A tyrosine on one of the target's helices offers a binder a ring to pack against and polar groups for hydrogen bonds. It belongs to a RelE/ParE family toxin of a type II toxin-antitoxin system from Dietzia, and our binder is a nanobody. All the structures and outcomes we'll discuss are computed, not measured.

The target: MDVEYATKKLERTCNSSRLLKKEFGAPAGKAVEKRIVQLRTADCMDDLKYVTGKWHEMSGDLKGEWAAHLTPNWRIVVVPVGNDAVQVVRIEDYH

The starting nanobody: QVQLQESGGGLVQAGGSLRLSCAASGNNVSSSGNGWYRQAPGKEREFVAAIFRNGKSLYADSVKGRFTISRDNAKNTVYLQMNSLKPEDTAVYYCASGPLTYWGQGTQVTVSS

Predicted structure:
Amino acid sequence: MDVEYATKKLERTCNSSRLLKKEFGAPAGKAVEKRIVQLRTADCMDDLKYVTGKWHEMSGDLKGEWAAHLTPNWRIVVVPVGNDAVQVVRIEDYH
Amino acid sequence: QVQLQESGGGLVQAGGSLRLSCAASGNNVSSSGNGWYRQAPGKEREFVAAIFRNGKSLYADSVKGRFTISRDNAKNTVYLQMNSLKPEDTAVYYCASGPLTYWGQGTQVTVSS
Repeated sequence: MDVEYATKKLERTCNSSRLLKKEFGAPAGKAVEKRIVQLRTADCMDDLKYVTGKWHEMSGDLKGEWAAHLTPNWRIVVVPVGNDAVQVVRIEDYH
Repeated sequence: QVQLQESGGGLVQAGGSLRLSCAASGNNVSSSGNGWYRQAPGKEREFVAAIFRNGKSLYADSVKGRFTISRDNAKNTVYLQMNSLKPEDTAVYYCASGPLTYWGQGTQVTVSS
């Protein structure tokens, strides 16, 4: 899928290993890189069910958003954009 | 109705190779993603490899560089080439399709030291 970003800051950060490490630390930063590769490689959101990261659709007020684990405390949240793109919305503390 | 049948498992020495096959019927392997999973005794079933409709593939870190997933649309078959096998690769290997809706019966792979 094509990967989009909700903000210019997210786009810069997610496309830089150095900024990812600086912002989130080495473990979470490397996990973000892996999750973005998964998103680019998959054809649709259901394909993410095959791969590591515990990708799942969120419920309640967040329905339509999908999340994957980065570390025990951090997750990446994305939304589908049509049938062939996905937008990274936020990277957040899970607590 | 979609049916998946694995074959090619067996006993192999460490450092050896095996090729697993997953023959599909009732669906075209090119119309959805396909994946390989494995389960060792006392462990949860874990992701090994997936190939998507666009022909791109993803691998678990533990097998990357050693295993290759591929498909033959004419034979309606998905393959897992396993090279440089290790004792920790010992497991039952499952083929899956229809984002984990359809599963094969599994094939045993045993890697001896």

We number sequentially along each chain, without an antibody numbering scheme. That tyrosine is target Y50, initially surrounded by binder G33, Y37, F47 and CDR3, while CDR2 lies along target T41 to D43. Every edit is in the binder.

## Positions 52 and 99

We try F to Y at position 52, where the CDR2 ring packs on target T41, A42, D47 and Y50, and P to D at position 99, which rests on target D46 and Y50. Predicted association is strongly disfavored relative to the start. No reliable pose emerges. The new aspartate might repel target D46, but we can't separate the edits.

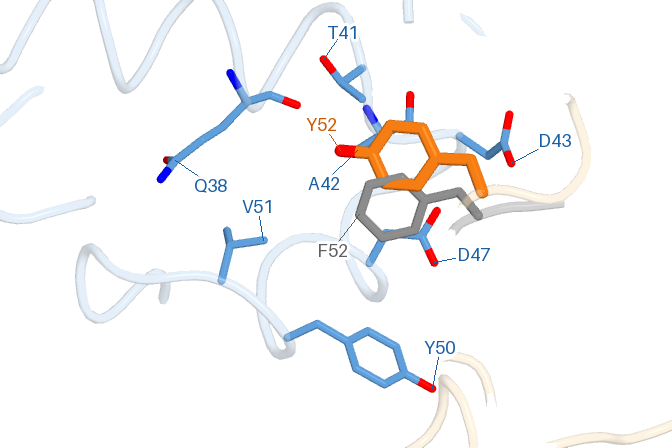
F to Y at position 52 on the earlier pose, near target T41, A42, D47 and Y50, with the old side chain gray, the new orange and target residues blue. The close-ups each come from a single predicted structure, whose polar contacts are dashed; only those that persist from model to model count as bonds in the text.

## Position 98

In CDR3 we make G to H at position 98, whose backbone hydrogen-bonds to target Y50. The variant is predicted to engage the target more strongly than the start, so we keep it. The backbone bond survives, binder F47 gains target T52, and binder L100 eases off target Y50. A subtle reseating may be responsible.

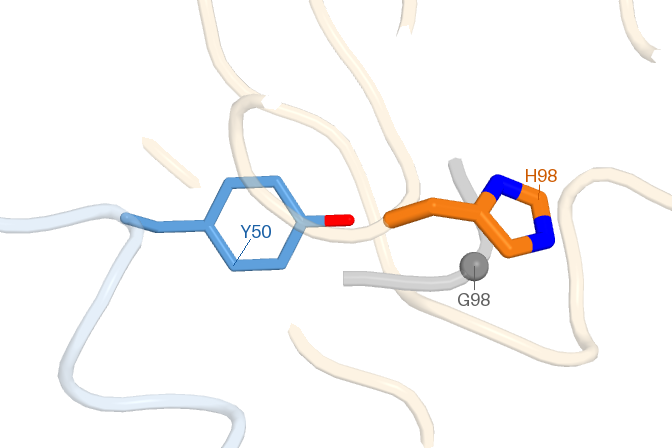
G to H at position 98, with target Y50.

## Positions 33 and 52

Take G to L at position 33, a CDR1 backbone partner of target Y50, and F to K at position 52, the ring on target T41 and A42. Predicted binding worsens sharply, and the model can't place the binder confidently. Leucine may crowd the tyrosine, and lysine is probably a poor substitute for a flat ring.

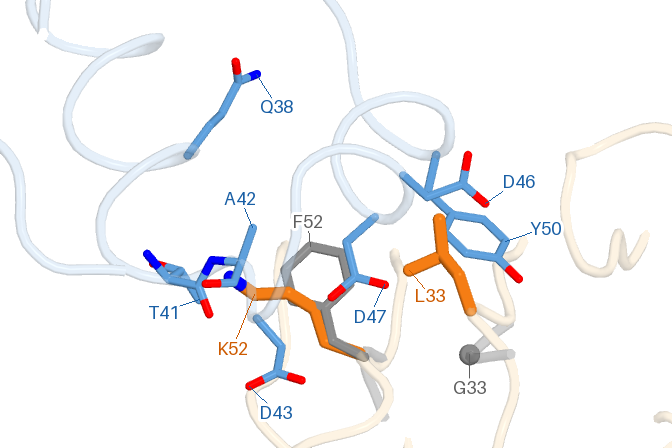
G to L at position 33 and F to K at position 52 on the earlier pose, near target T41, D47 and Y50.

## Positions 52 and 54

Now F to R at position 52 replaces that same ring, and N to H at position 54 replaces a residue that bonds to target T41's backbone and rests on target D43. The model says this likely diminishes binding greatly. With no dependable pose, we can only suspect the lost packing and hydrogen bond.

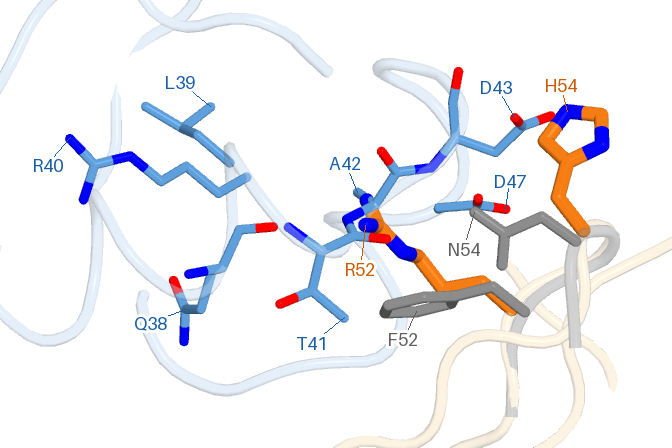
F to R at position 52 and N to H at position 54 on the earlier pose, near target T41, A42 and D43.

## Positions 54 and 58

We pair N to R at position 54, beside target T41 and D43, with L to Y at position 58, which packs on target Q38, T41 and V51. We'd expect stronger binding than with the best design so far, and both edits carry forward.

R54 packs on target D43 and forms a salt bridge with target D84, and the backbones of binder R53 and R54 both bond to D43. Y58 covers target V37, Q38 and V51 and hydrogen-bonds to Q38. A positive charge suits the acidic loops, and tyrosine suits a partly greasy, partly polar surface, so either could help.

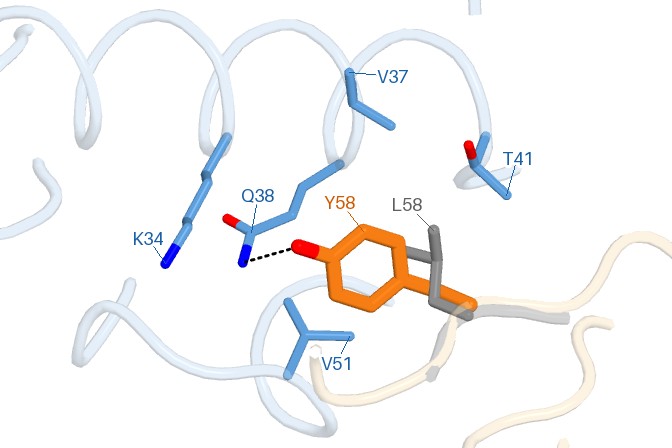
L to Y at position 58, with target V37, Q38 and V51.

## Positions 52, 53, 56 and 99

This variant has F to Q at position 52 and K to T at position 56, both on target T41; R to H at position 53, backbone-bonded to target D43; and P to F at position 99, on target K49 and Y50. Modelled association is heavily disfavored against the best design so far. The pose is uncertain, leaving the cause open.

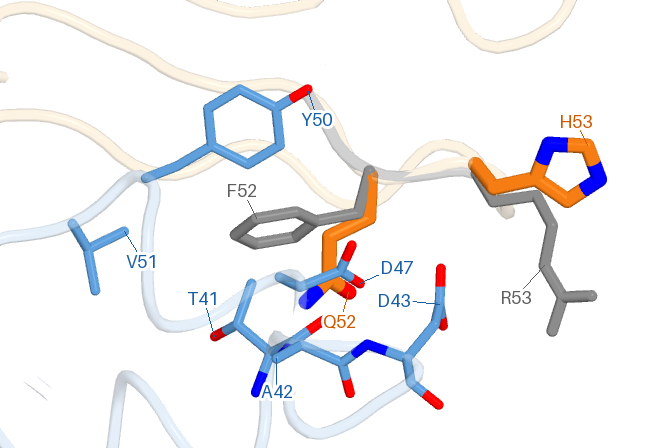
F to Q at position 52 and R to H at position 53 on the earlier pose, near target T41, D43 and D47.

## Position 57

Try S to H at position 57, which only grazes target T41. The variant is predicted to engage less strongly than the best design so far. Histidine grazes the same residue, so the contacts don't explain the drop.

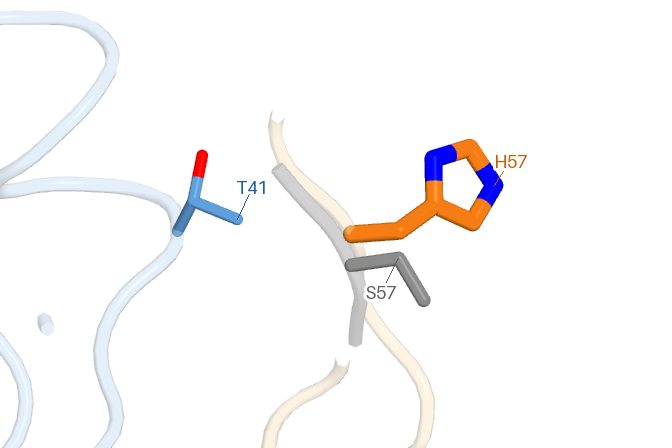
S to H at position 57, with target T41.

## Position 96

Next is A to Y at position 96, in faint contact with target Y50. Predicted binding falls steeply. The new ring finds no stable partner, the pose shifts, and binder G33, A50 and F52 all lose target Y50. There is probably too little room for such bulk.

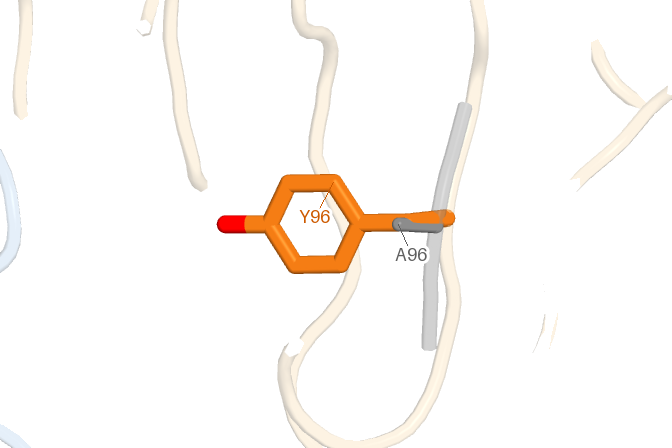
A to Y at position 96, with the old binder laid onto the variant's pose.

## Positions 52 and 99 again

We revisit F to Y at position 52, on target T41, A42, D47 and Y50, now with P to L at position 99, on target K49 and Y50. The model suggests much diminished binding and offers no trustworthy pose. The hydroxyl may fit poorly, but both tyrosine variants also remove a loop-stiffening proline.

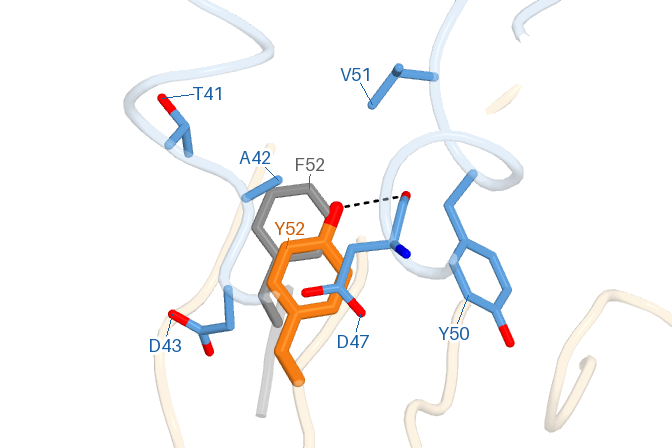
F to Y at position 52, with target T41, A42, D47 and Y50.

## Positions 35 and 52

Here G to W at position 35, which brushes target Y50, joins F to L at position 52, the ring over target T41 and A42. We'd expect binding on par with the best design so far, which we retain. But the binder docks differently, with W35 on target V79 and Q87, and L52 on target E4 and V81. So this tie doesn't show that the original site accepts either edit.

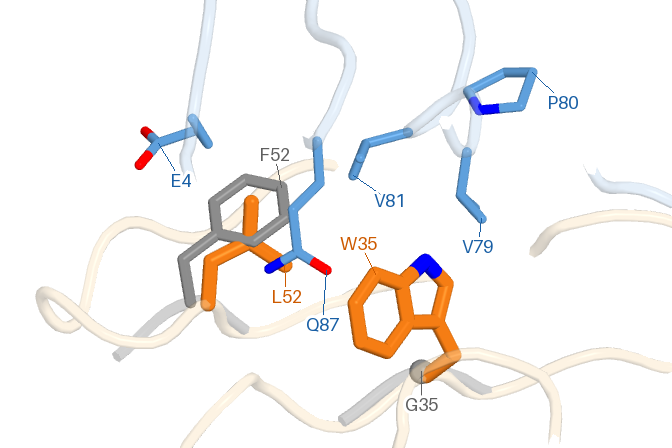
G to W at position 35 and F to L at position 52, overlaid on the variant's pose near target E4, V79, V81 and Q87.

## Positions 34 and 53

Consider N to Q at position 34 and R to G at position 53, whose backbones bond to target Y50 and D43 respectively. Predicted association is disfavored relative to the best design so far. G53 keeps its bond, but Q34 only skims the tyrosine. That lost bond, or glycine's extra flexibility, could be the cost.

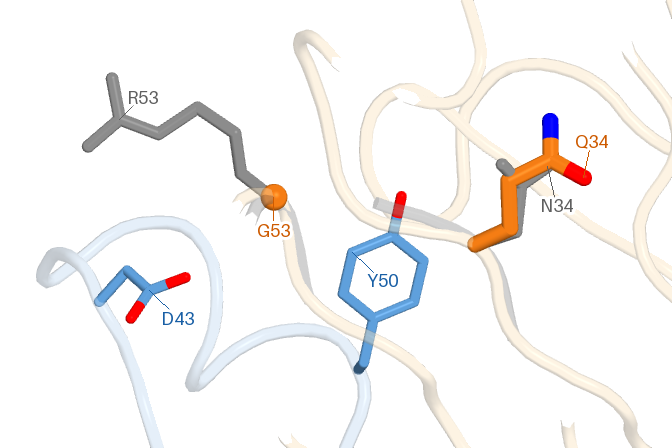
N to Q at position 34 and R to G at position 53, with target D43 and Y50.

## Positions 35, 97, 99 and 100

We make G to R at position 35, S to L at position 97 and L to S at position 100, all lightly touching target Y50, plus P to R at position 99, packed on target K49 and Y50. Modelled engagement is far weaker. The binder relocates, R35 bonding to target Q87 and R99 resting on target E65, while L97 and S100 hold nothing steadily. Perhaps the long arginines don't fit around the tyrosine.

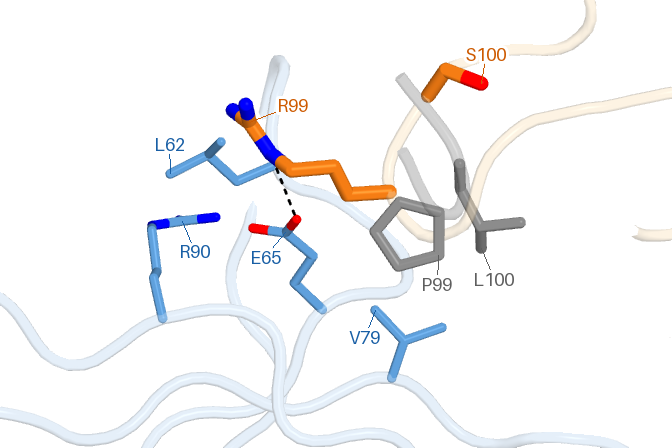
P to R at position 99 and L to S at position 100, overlaid on the variant's pose near target L62, E65 and R90.

## Positions 32, 33, 57 and 97

S to A at position 32 and G to V at position 33 alter backbone partners of target Y50. With them come S to A at position 57 and S to Y at position 97, which skim target T41 and Y50 respectively. Predicted binding worsens greatly.

V33 packs on target D47 and Y50, and binder R53 gains a salt bridge to D47. Yet both CDR1 backbone bonds vanish, binder A50 and F52 leave target Y50, and binder P99 leaves target K49. Added bulk may pry the surfaces apart.

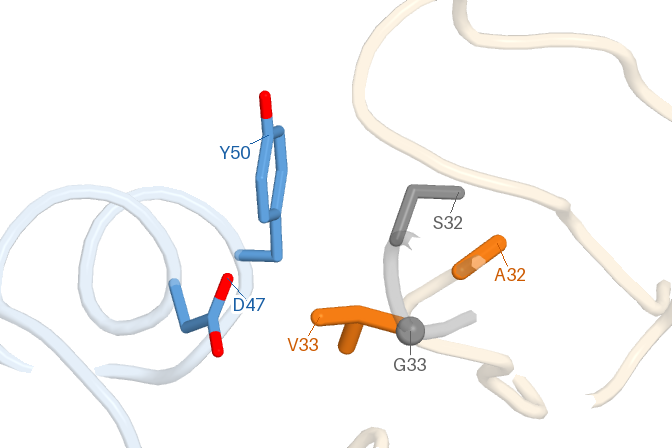
S to A at position 32 and G to V at position 33, with target D47 and Y50.

## Positions 34, 58, 96 and 99

Y to R at position 58 replaces the ring on target V37, Q38 and V51. We add N to L at position 34, A to V at position 96 and P to V at position 99, which respectively bond to, brush and pack on target Y50. The model points to greatly diminished binding, with no convincing pose. Disturbing both patches may be too much.

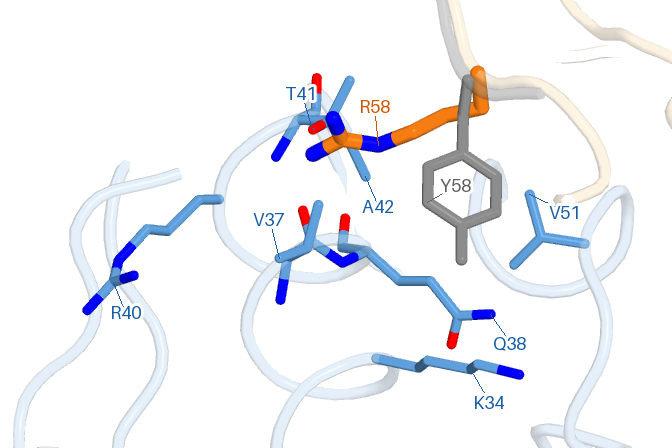
Y to R at position 58 on the earlier pose, near target V37, Q38 and V51.

## Positions 32 and 54

We combine S to H at position 32, backbone-bonded to target Y50, with R to K at position 54, which contacts target D43 and D84. We'd expect binding to match the best design so far, which stays. H32 loses steady contact, and K54 holds D43 but drops the D84 salt bridge. Neither lost interaction appears essential.

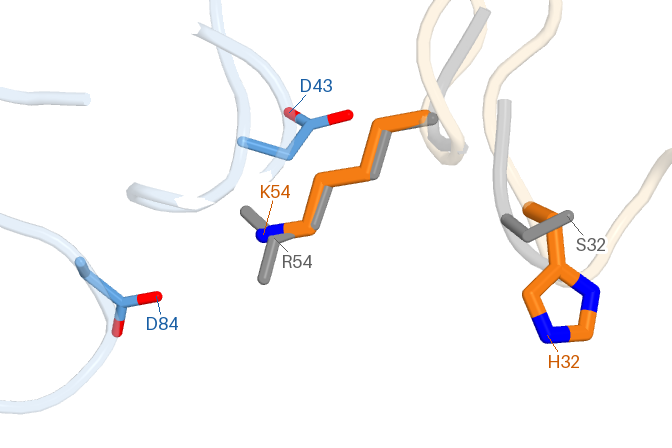
S to H at position 32 and R to K at position 54, with target D43 and D84.

## Position 101

Now T to E at position 101, a CDR3 residue with no lasting target contact. Predicted association is on par with the best design so far, so we don't adopt it. Glutamate finds no partner either, which probably explains the tie.

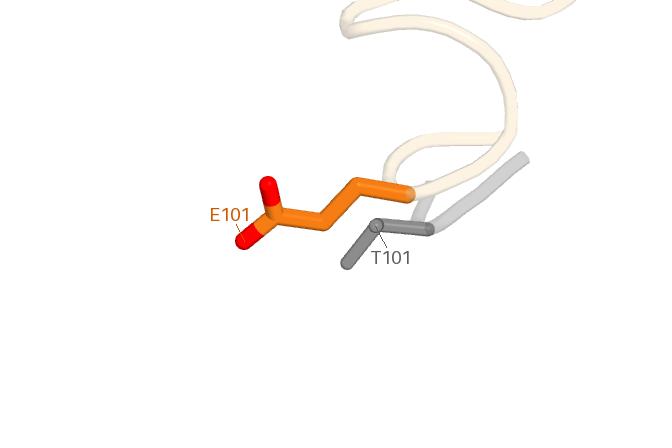
T to E at position 101.

## Positions 32 and 58

Take S to P at position 32, a backbone partner of target Y50, and Y to N at position 58, on target V37, Q38 and V51. The variant is predicted to engage far less strongly, and its placement is unresolved. Proline may distort CDR1, while asparagine is probably too small to cover the valines.

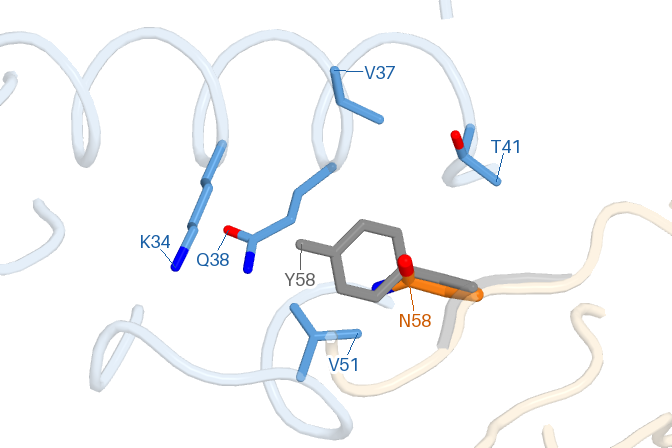
Y to N at position 58 on the earlier pose, near target V37, Q38 and V51.

## Positions 34, 52, 54 and 99

N to R at position 34, F to L at position 52 and P to V at position 99 all change residues touching target Y50, and R to K at position 54 changes one on target D43 and D84. Predicted binding worsens. The binder docks elsewhere, with L52 on target E4 and V81, K54 paired with target E11, V99 on target V89, and R34 unengaged. Both leucine variants relocate, hinting that F52 helps hold the original pose.

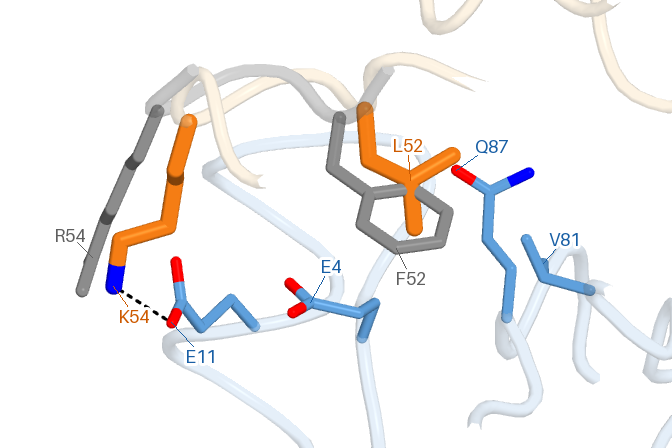
F to L at position 52 and R to K at position 54, overlaid on the variant's pose near target E4, E11 and V81.

## Positions 33, 57, 100 and 101

We try G to S at position 33, backbone-bonded to target Y50; S to I at position 57, grazing target T41; L to P at position 100, grazing target K49 and Y50; and T to E at position 101, without a steady partner. The model says this likely enhances binding, and we keep all the edits.

S33 hydrogen-bonds to target D47, and E101 bonds to and packs on target Y50. I57 remains marginal, and P100 has no stable contact. Binder Y37 gains packing on target Y50 as binder F47, A50 and F52 give it up. Binder H98 reaches target D47, and binder K56 bonds to target R40's backbone. Since the glutamate alone changed little, its new role probably depends on its companions, perhaps proline reshaping CDR3.

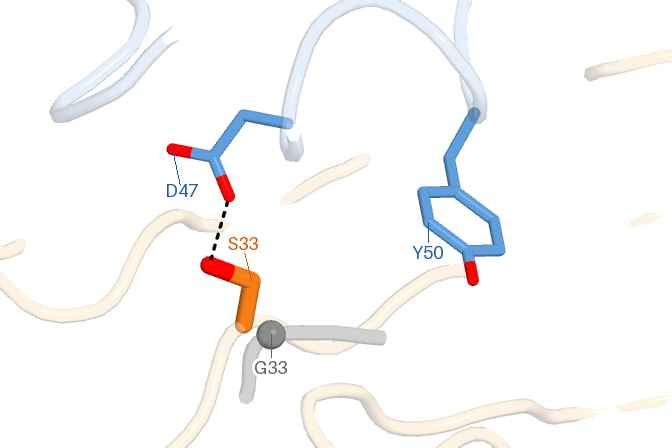
G to S at position 33, with target D47 and Y50.

## What this target wants

That variant is our overall best, with a confidently modelled interface and far stronger predicted binding than the start.

Its sequence: QVQLQESGGGLVQAGGSLRLSCAASGNNVSSSSNGWYRQAPGKEREFVAAIFRRGKIYYADSVKGRFTISRDNAKNTVYLQMNSLKPEDTAVYYCASHPPEYWGQGTQVTVSS

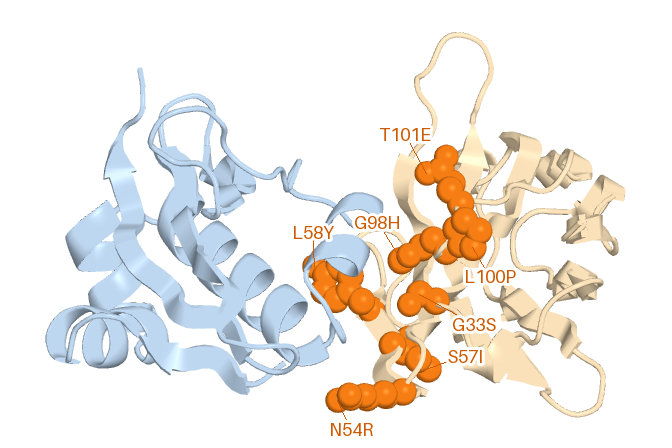
The final complex, target pale blue and binder pale orange, with side chains that differ from the start as orange spheres.

The predictions favor enclosing target Y50 with rings and hydrogen-bond partners, here binder Y37, H98 and E101, and offering target D47 a small donor such as binder S33. They favor binder F52 over target T41, A42 and D47, and binder Y58 across target V37, Q38 and V51. Binder positions 53 and 54 hold target D43 through their backbones, and a basic side chain suits 54. At the edge, binder D61 pairs with target K34.

They disfavor bulk at binder position 96, and probably at 33. No variant replacing F52, Y58 or P99 improves predicted binding, though those edits always come with others, so individual blame remains uncertain.